# Nanobody mutations against an MmcQ/YjbR family DNA-binding protein, step by step

The target is an MmcQ/YjbR family DNA-binding protein from Acidobacteriota, and the binder is a nanobody.

Target sequence: MTFRGRSNQGEEHVQRVRRICMGMPECEEKLSHGEPTWFLRKRVFVMFANNHHNDGHVAVWLPAPLGVQGSLIEASPETFFRPPYVGTKGWVGIELDRVGDEELKSYIFEAWKLIKPKRLEFRSCPRPARASG

Starting nanobody: QVQLQESGGGLVQAGGSLRLSCAASAADFEDLDMGWYRQAPGKERAAAAAASSDGSTYAADSVKGRFTISRDNAKNTVYLQMNSLKPEDTAVYYCAAFDLGRPDDDYWGQGTQVTVSS

Predicted complex (target, then binder):
Amino acid sequence: MTFRGRSNQGEEHVQRVRRICMGMPECEEKLSHGEPTWFLRKRVFVMFANNHHNDGHVAVWLPAPLGVQGSLIEASPETFFRPPYVGTKGWVGIELDRVGDEELKSYIFEAWKLIKPKRLEFRSCPRPARASG
Amino acid sequence: QVQLQESGGGLVQAGGSLRLSCAASAADFEDLDMGWYRQAPGKERAAAAAASSDGSTYAADSVKGRFTISRDNAKNTVYLQMNSLKPEDTAVYYCAAFDLGRPDDDYWGQGTQVTVSS
């Protein structure tokens, strides 16, 4: 079923990514360039890329430390790729059909850690005012 | 919002040294990747050296061993120490900052001229 994965599979992956991202402290979801995007305050740690260039693939793009994009692509080119636009800045793309939830959560958490401001006091996301306060 | 101001350019004889400075006004300077780019007459702007927010550095092959980038996060400043200068190093040198978490935003200084006479 190589033609599967359009709108229905894309929405399943969006919900999967959303669930993981919204578990990160102070995470906010907004549209950016027409795709769901997850922020820690005003800094992006995950972008959704659904069927970009009409290719039938559903992926996330996320920031990675210097050199990691190349290492991941070399190790598993069927799973990791250089995304357009942000790939020249070291971001990596992950094919969502090729990664399990635990591994995906690990990559998303590392991306969240990578872009967090150093002076940040962490709070659950989305976190209302304290219930006990 | 990041603003960058270069200083330290000028005229220097071949074989000489020069130190460029770039002062940044940024709330989260330590989270920025910083770099020095240069543009020689008639050429495209090209990376000379970069210092990632994680402390790793890069230098282009044409300047490796002669140019050293460093950063002082306490002073929100990045430096380019240029040694053994050659006439080919003559260019406008630009400080640049990239925030990995804001990939649509690139920040550039106005540039400082470095001229190496033979």
């Amino acid at each position: 079923m190589t033609f599967r994965g359009r709108s229905n599979q894309g929405e399943e992956h969006v919900q999967r990514v959303r669930r993981i991202c919204m578990g990160m402290p102070e995470c906010e979801e907004k549209l950016s360039h027409g795709e769901p995007t997850w922020f820690l305050r005003k800094r992006v740690f995950v972008m959704f890329a659904n069927n970009h260039h009409n290719d039938g693939h559903v992926a996330v793009w996320l920031p990675a430390p210097l050199g990691v994009q190349g290492s991941l692509i070399e190790a598993s080119p069927e799973t990791f790729f250089r995304p357009p636009y942000v790939g020249t800045k070291g971001w990596v793309g992950i094919e969502l059909d090729r990664v399990g939830d635990e591994e995906l959560k690990s990559y998303i958490f590392e991306a969240w850690k990578l872009i967090k401001p150093k002076r940040l006091e962490f709070r659950s996301c989305p976190r209302p005012a304290r219930a006990s306060g | 919002q990041v603003q960058l101001q270069e200083s330290g350019g000028g005229l220097v004889q071949a074989g000489g040294s020069l130190r460029l400075s770039c002062a940044a006004s940024a709330a989260d300077f330590e989270d920025l990747d910083m770099g020095w780019y240069r543009q020689a007459p008639g050429k495209e702007r090209a990376a000379a050296a970069a210092a990632s927010s994680d402390g790793s550095t890069y230098a282009a092959d044409s300047v490796k061993g002669r140019f050293t980038i460093s950063r002082d996060n306490a002073k929100n400043t990045v430096y380019l120490q240029m040694n053994s200068l050659k006439p080919e190093d003559t260019a406008v040198y630009y400080c640049a900052a990239f925030d990995l978490g804001r990939p649509d935003d690139d920040y550039w200084g106005q540039g400082t001229q470095v001229t190496v006479s033979s």

Every structure and every binding effect described here was computed; none was measured in a lab.

## Step 1: S53->R

S53 sits in CDR2 of the nanobody. The starting design had no reliable modelled placement on the target, so there were no trustworthy contacts to list for this serine. The mutation put a long, positively charged side chain there.

S53->R was predicted to strengthen binding, and it became the incumbent. In the model, the side chain of R53 hydrogen-bonds to the backbone of the target's L114 and K116, while its own backbone hydrogen-bonds to K118. It also lies against K118, despite the like charges. The likely reason is reach: arginine is long and polar, and serine is short.

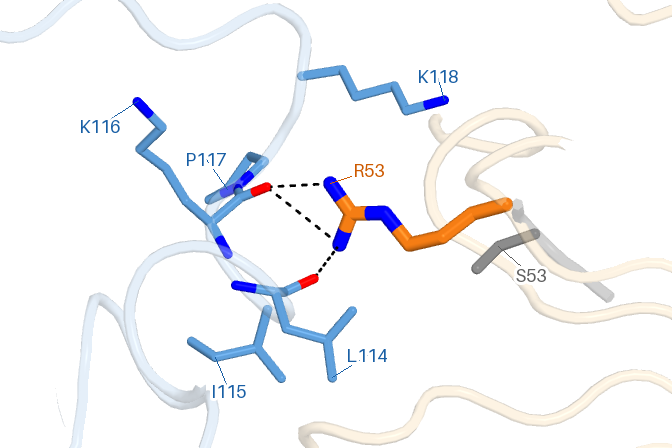
S53->R, with the old side chain in gray, the new one in orange and the target's L114, I115, K116, P117 and K118 in blue. Only one of the repeated predictions is pictured each time, with dashes for its possible hydrogen bonds; some don't hold up in repeat predictions, and the text doesn't count them.

## Step 2: D54->N

Next door in CDR2, the incumbent's D54 only grazed the target's K118. Asparagine is nearly the same size but carries no charge.

Predicted affinity was about level, so the incumbent stayed. N54 made slight contact with the target's L114 and K118, and the nanobody's L100 and D106 now rested on K89. With so little contact at position 54 before or after, a small effect is perhaps unsurprising.

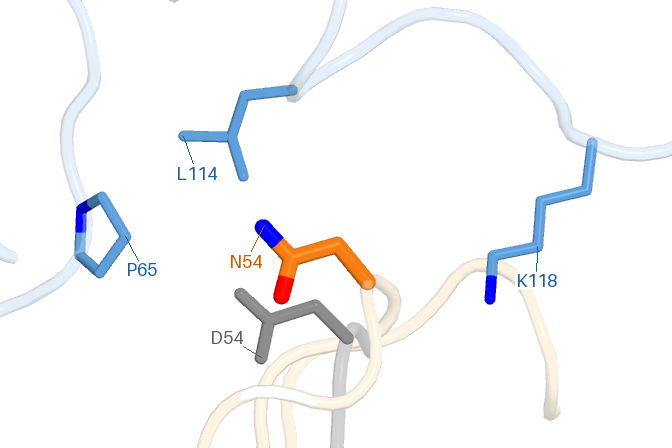
D54->N, drawn with the target's P65, L114 and K118.

## Step 3: G101->L

G101 is in CDR3, where its backbone hydrogen-bonds with the backbone of the target's V44. Leucine adds a bulky nonpolar side chain where glycine has none.

The mutation was predicted to weaken binding severely, and the incumbent was kept. The variant had no dependable modelled placement, so its contacts can't be read. A plausible explanation is that the added bulk doesn't fit so close to the target's backbone.

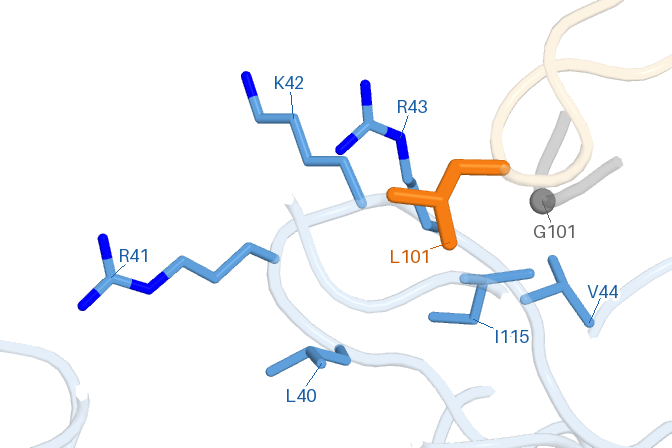
G101->L, laid onto the earlier design's pose, with the target's L40, R41, K42, R43, V44 and I115.

## Step 4: R53->M

This step returned to R53 of the incumbent, with its hydrogen bonds to the target's L114, K116 and K118. Methionine is also long and flexible, but it is uncharged and mostly nonpolar.

The variant was inferior by the score, so R53 stayed. No trustworthy pose came out for M53. The loss probably reflects chemistry more than length, since methionine can't replace arginine's hydrogen bonds to the target's backbone.

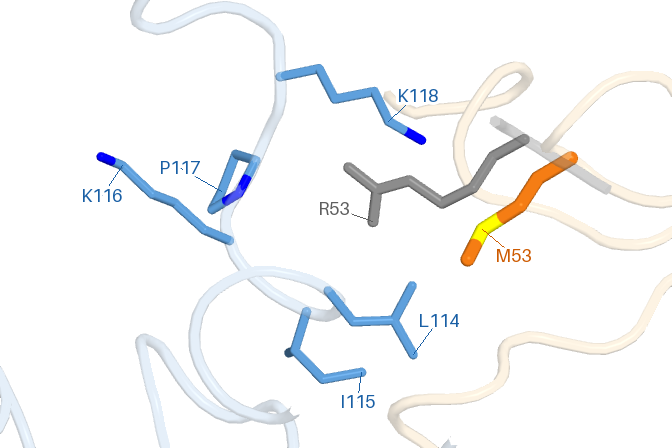
R53->M, drawn with the target's L114, I115, K116, P117 and K118.

## Step 5: G101->W

Here the glycine that pairs with the target's V44 through its backbone was exchanged for tryptophan, the largest side chain available.

Predicted affinity fell a long way, and the incumbent held. The model gave no firm placement for W101. As with leucine, crowding is the simplest inference.

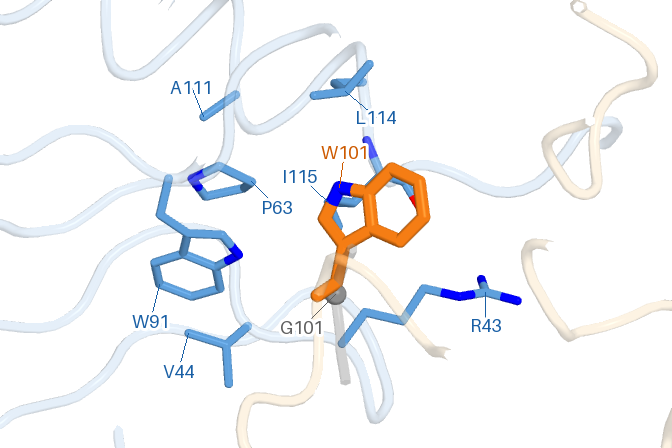
G101->W, drawn with the target's R43, V44, P63, W91, A111, L114 and I115.

## Step 6: D54->M

D54, still making only slight contact with the target's K118, was changed to methionine, which is longer, uncharged and largely nonpolar.

By the score, the two designs were practically tied, and the incumbent stayed. M54 touched K118 as lightly as D54 had, although the neighboring R53 no longer lay against that lysine. The contact at position 54 is probably too slight for the lost charge to matter much.

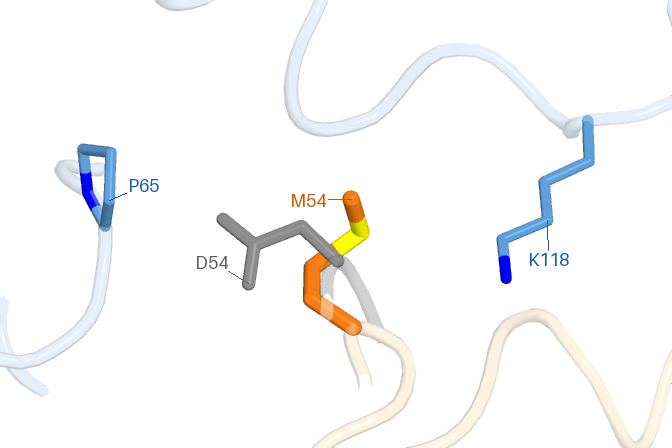
D54->M, drawn with the target's P65 and K118.

## Step 7: D54->E

The same aspartate, grazing the target's K118, was lengthened to glutamate. The negative charge stayed, on a slightly longer side chain.

This mutation was predicted to boost binding, and the design with R53 and E54 became the incumbent. E54 still only brushed K118, so the listed contacts don't explain the gain. A longer acidic side chain near a lysine is reasonable chemistry, but that is only a guess.

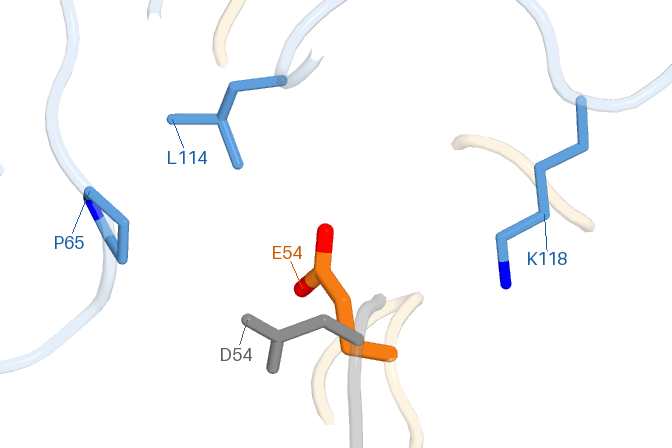
D54->E, drawn with the target's P65, L114 and K118.

## Step 8: D33->N

D33 is in CDR1 and had no steady contact with the target. Asparagine removes its negative charge while nearly preserving its size.

The variant was superior by the score and became the incumbent, now carrying N33, R53 and E54. N33 made no steady contact with the target either. Any effect would have to be indirect, and the contacts offer no explanation for it.

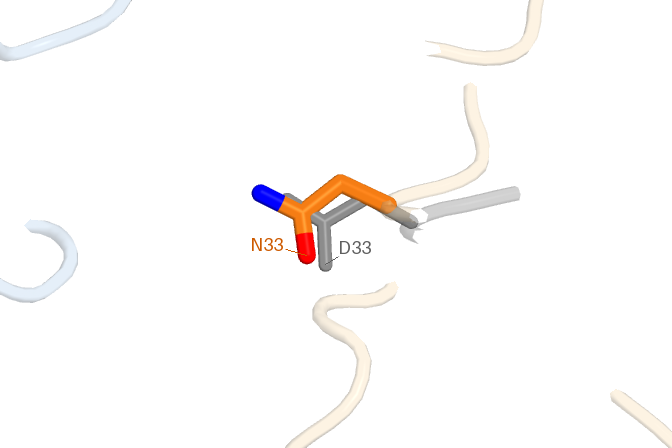
D33->N, where no target residue is close enough to be drawn.

## Step 9: P103->V

P103, in CDR3, rested on the target's V44, V86 and W91, and its backbone hydrogen-bonded to K89. Valine is also nonpolar, but it lacks proline's ring.

The mutation was predicted to weaken binding, so P103 was retained. V103 kept only the contact with V86. Elsewhere, the nanobody's L100 rested on K89, the backbone of R102 hydrogen-bonded to K89, and R53 came near the like-charged R43. Being nonpolar is apparently not enough here; proline's shape seems to cover this patch better.

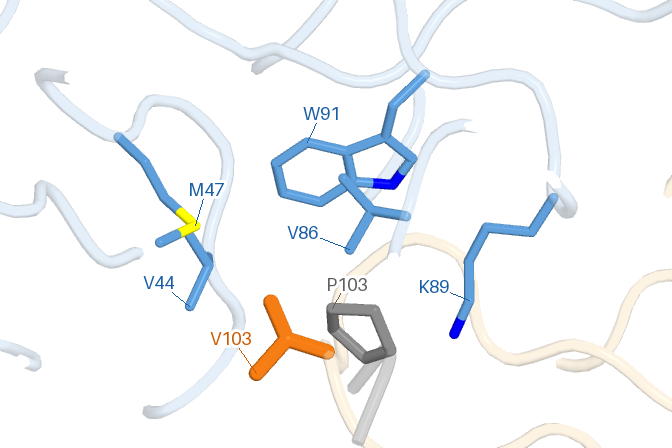
P103->V, drawn with the target's V44, M47, V86, K89 and W91.

## Step 10: P103->R

The same proline, with its contacts to the target's V44, V86, W91 and K89, was replaced by arginine, which is long and positively charged.

Predicted affinity fell, and the incumbent remained. R103 found new partners: it hydrogen-bonded to the target's S32 and H33 and lay against H33, M47 and V86. L100 and the backbone of R102 also picked up contacts with K89. These evidently didn't compensate, perhaps because a charged side chain is a poor substitute for proline beside V44 and W91.

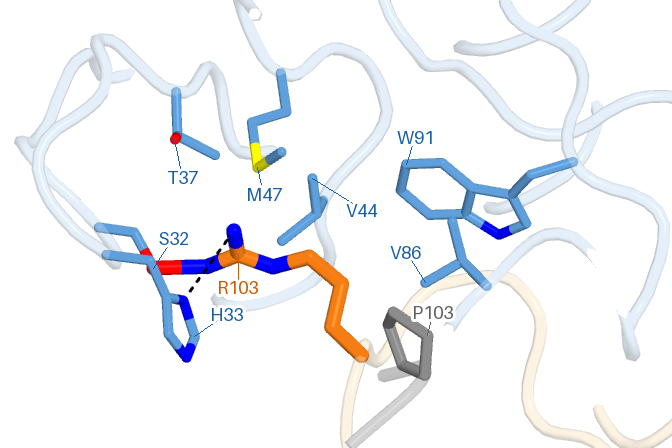
P103->R, drawn with the target's S32, H33, T37, V44, M47, V86 and W91.

## Step 11: R53->S/E54->D

Two CDR2 mutations came together. R53 hydrogen-bonded to the target's L114, K116 and K118 and lay against I115 and K118, while E54 lightly touched L114 and K118. Both became shorter, restoring the starting residues.

The pair was predicted to diminish binding greatly, and the incumbent stayed. Neither S53 nor D54 held a steady contact. The nanobody's E30 and D31 lost contacts with P117 and K118, though D31 formed a salt bridge with R119, Y37 hydrogen-bonded to the backbone of T88, and D106 rested on K89. Lost reach is a fair inference, but the two mutations can't be separated here.

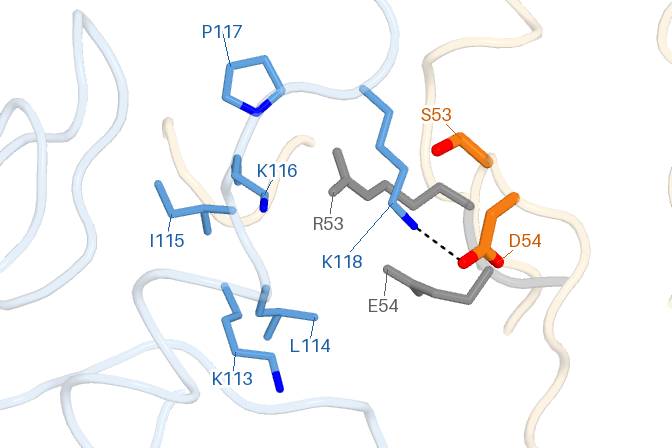
R53->S/E54->D, drawn with the target's K113, L114, I115, K116, P117 and K118.

## Step 12: Y58->K/F98->L

Y58, in CDR2, grazed the target's L66, and F98, in CDR3, grazed K89. This step replaced both aromatic side chains with flexible ones: lysine at 58 and leucine at 98.

The double mutant was predicted to strengthen binding by a large margin and became the incumbent. K58 now lay against L66, and L98 against K89. The nanobody's S52 also reached L66, and D99 reached R43, while D106 lost a salt bridge with K89. Flexible chains may settle more closely on these neighbors than the rings did, but the credit can't be divided between the two mutations.

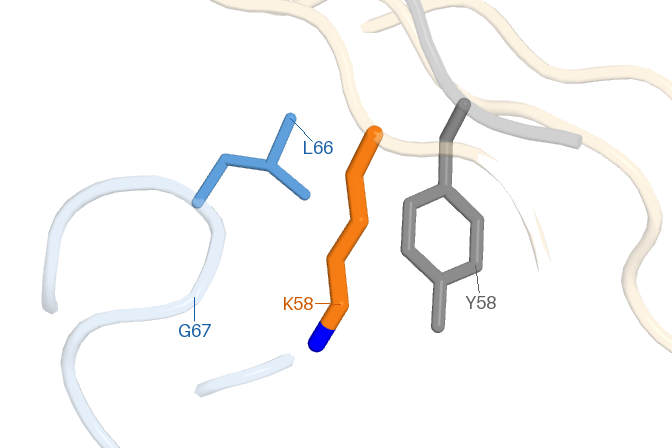
Y58->K, drawn with the target's L66 and G67.

## Step 13: G101->S

The CDR3 glycine, still joined backbone to backbone with the target's V44, was changed to serine, which adds only a small polar side chain.

The variant was far inferior by the score, leaving the incumbent in place. No reliable pose was available for S101. It seems that even a little extra size is unwelcome here, though the glycine's backbone flexibility might matter too.

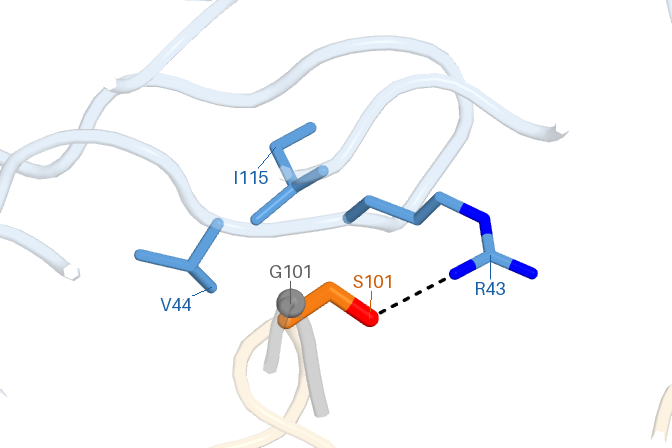
G101->S, drawn with the target's R43, V44 and I115.

## Step 14: R53->G

In this incumbent, the side chain of R53 hydrogen-bonded to the backbone of the target's K113, L114 and K116. Its backbone bonded to K118, which it also lay against. Glycine removes the side chain entirely.

Binding was predicted to weaken, and R53 stayed. G53 only skimmed K118. The nanobody's E30, D31 and E54 made new contacts with that lysine, but S52 lost L66, D99 lost R43 and L100 lost P63. The simplest reading is that nothing replaced arginine's side-chain hydrogen bonds.

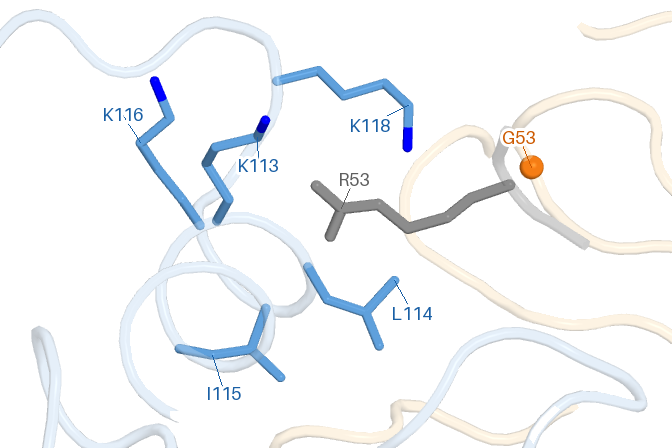
R53->G, drawn with the target's K113, L114, I115, K116 and K118.

## Step 15: R53->E/P103->W

This step combined a charge reversal at R53, the residue bonded to the target's 113–118 stretch, with a large aromatic at P103, which rested on V44, V86 and W91.

Predicted affinity dropped sharply, and the incumbent was unchanged. Neither new residue had a dependable placement. Both positions had carried several contacts, so either mutation could be responsible.

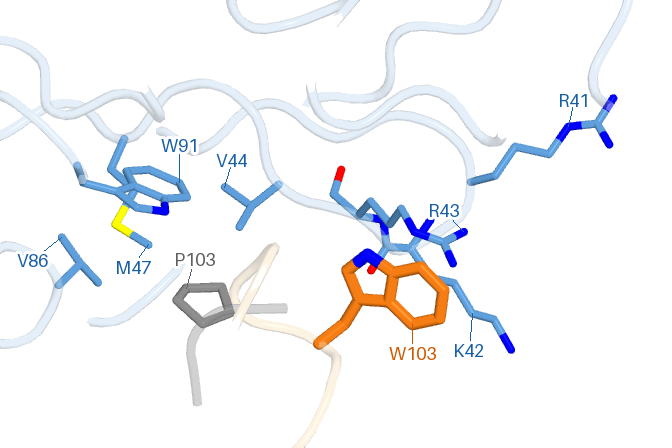
P103->W, laid onto the earlier design's pose, with the target's R41, K42, R43, V44, M47, V86 and W91.

## Step 16: P103->V

Valine was tried at 103 in the newer background, where P103 still touched the target's V44, V86 and W91 and its backbone still bonded to K89.

The mutation was predicted to weaken binding strongly, so the proline stayed. V103 again held on to V86 alone. D106 gained a salt bridge with K89, while D99 no longer lay against R43. The reduced nonpolar contact is the likeliest cause.

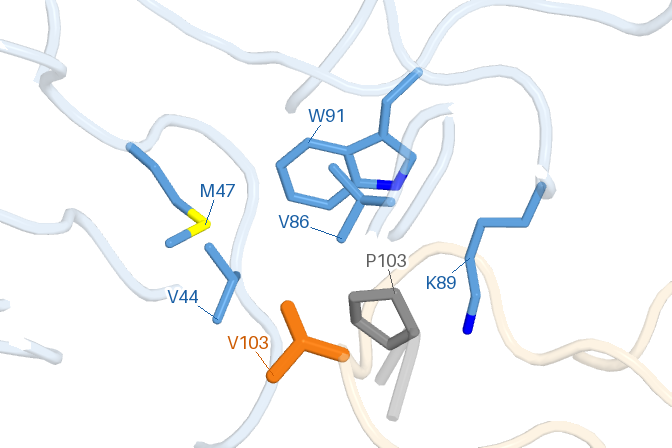
P103->V in the newer background, drawn with the target's V44, M47, V86, K89 and W91.

## Step 17: G101->R/D106->G

Two CDR3 residues changed: G101, with its backbone pairing to the target's V44, and D106, which just touched K89. Arginine added length and charge at 101, and glycine removed the acidic side chain at 106.

The pair was far inferior by the score, and the incumbent stood. No firm pose emerged. Bulk at 101 is a reasonable suspect given the other substitutions there, but the contribution of D106->G remains unknown.

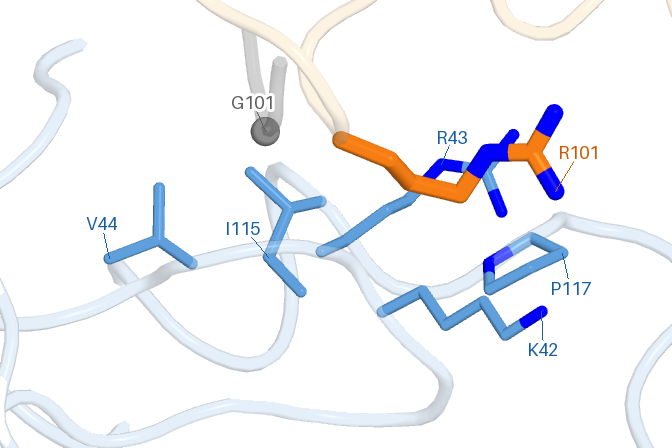
G101->R, laid onto the earlier design's pose, with the target's K42, R43, V44, I115 and P117.

## Step 18: R53->Y/R102->Y

Both arginines became tyrosine. R53 held its hydrogen bonds along the target's 113–118 stretch, while R102, in CDR3, lay against R43 despite the like charge.

The double mutant was predicted to diminish binding greatly, and the incumbent was retained. Neither tyrosine could be placed with confidence. Tyrosine probably can't reproduce arginine's set of hydrogen bonds at 53, but the share due to R102->Y is unresolved.

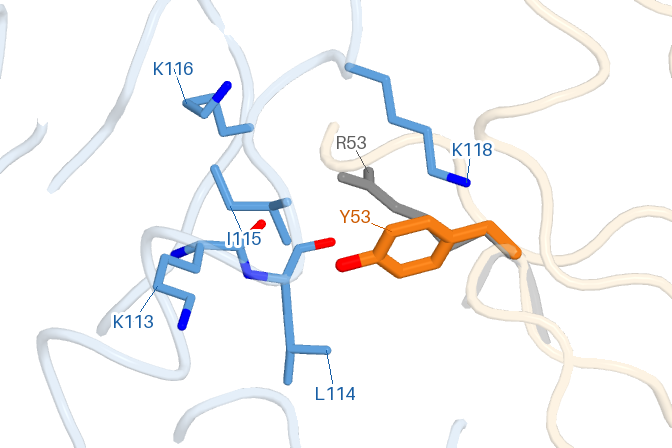
R53->Y, laid onto the earlier design's pose, with the target's K113, L114, I115, K116 and K118.

## The best design

The best design was the incumbent from step 12, carrying D33->N, S53->R, D54->E, Y58->K and F98->L. Its predicted affinity is far above that of the start, and its modelled interface is confident.

Final nanobody: QVQLQESGGGLVQAGGSLRLSCAASAADFEDLNMGWYRQAPGKERAAAAAASREGSTKAADSVKGRFTISRDNAKNTVYLQMNSLKPEDTAVYYCAALDLGRPDDDYWGQGTQVTVSS

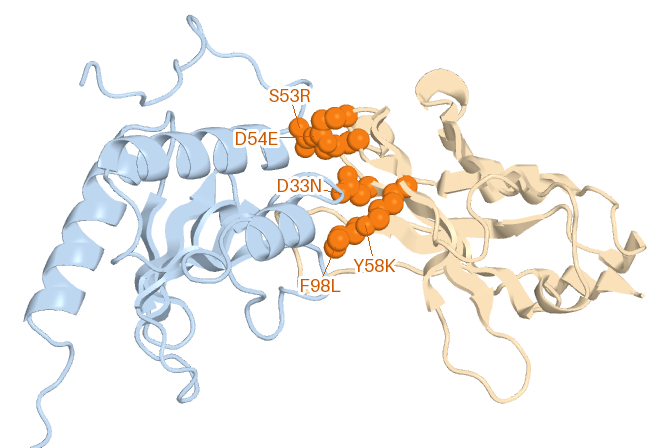
The whole final complex, with the target in pale blue, the nanobody in pale orange and the side chains that differ from the start as orange spheres.

## What this target wants from a binder

The predictions favor a long side chain at 53 that can hydrogen-bond to the target's backbone around K113–K116. Arginine did this; serine, methionine and glycine were each worse, although serine's return came alongside E54->D. Glutamate and tyrosine were tried only in pairs that did badly.

Position 101 should stay glycine, beside V44. Leucine, tryptophan and serine each cost a great deal, and arginine fared no better in its pair. Position 103 favors proline, a compact nonpolar residue against V44, V86 and W91. Valine and arginine were both worse, and tryptophan was tested only in a losing pair.

Lysine at 58 and leucine at 98 are favored together, against L66 and K89; their separate contributions are unknown. Glutamate at 54 and asparagine at 33 also scored better, for reasons the contacts don't reveal.

The target's surface here is rich in lysine and arginine, so acidic residues suit its edges: in the final model, E30 pairs with R119 and D99 with R43. Neither was mutated, so their importance is inferred from contacts alone. Above all, avoid adding bulk at 101, giving up proline at 103, or losing the hydrogen-bonding side chain at 53.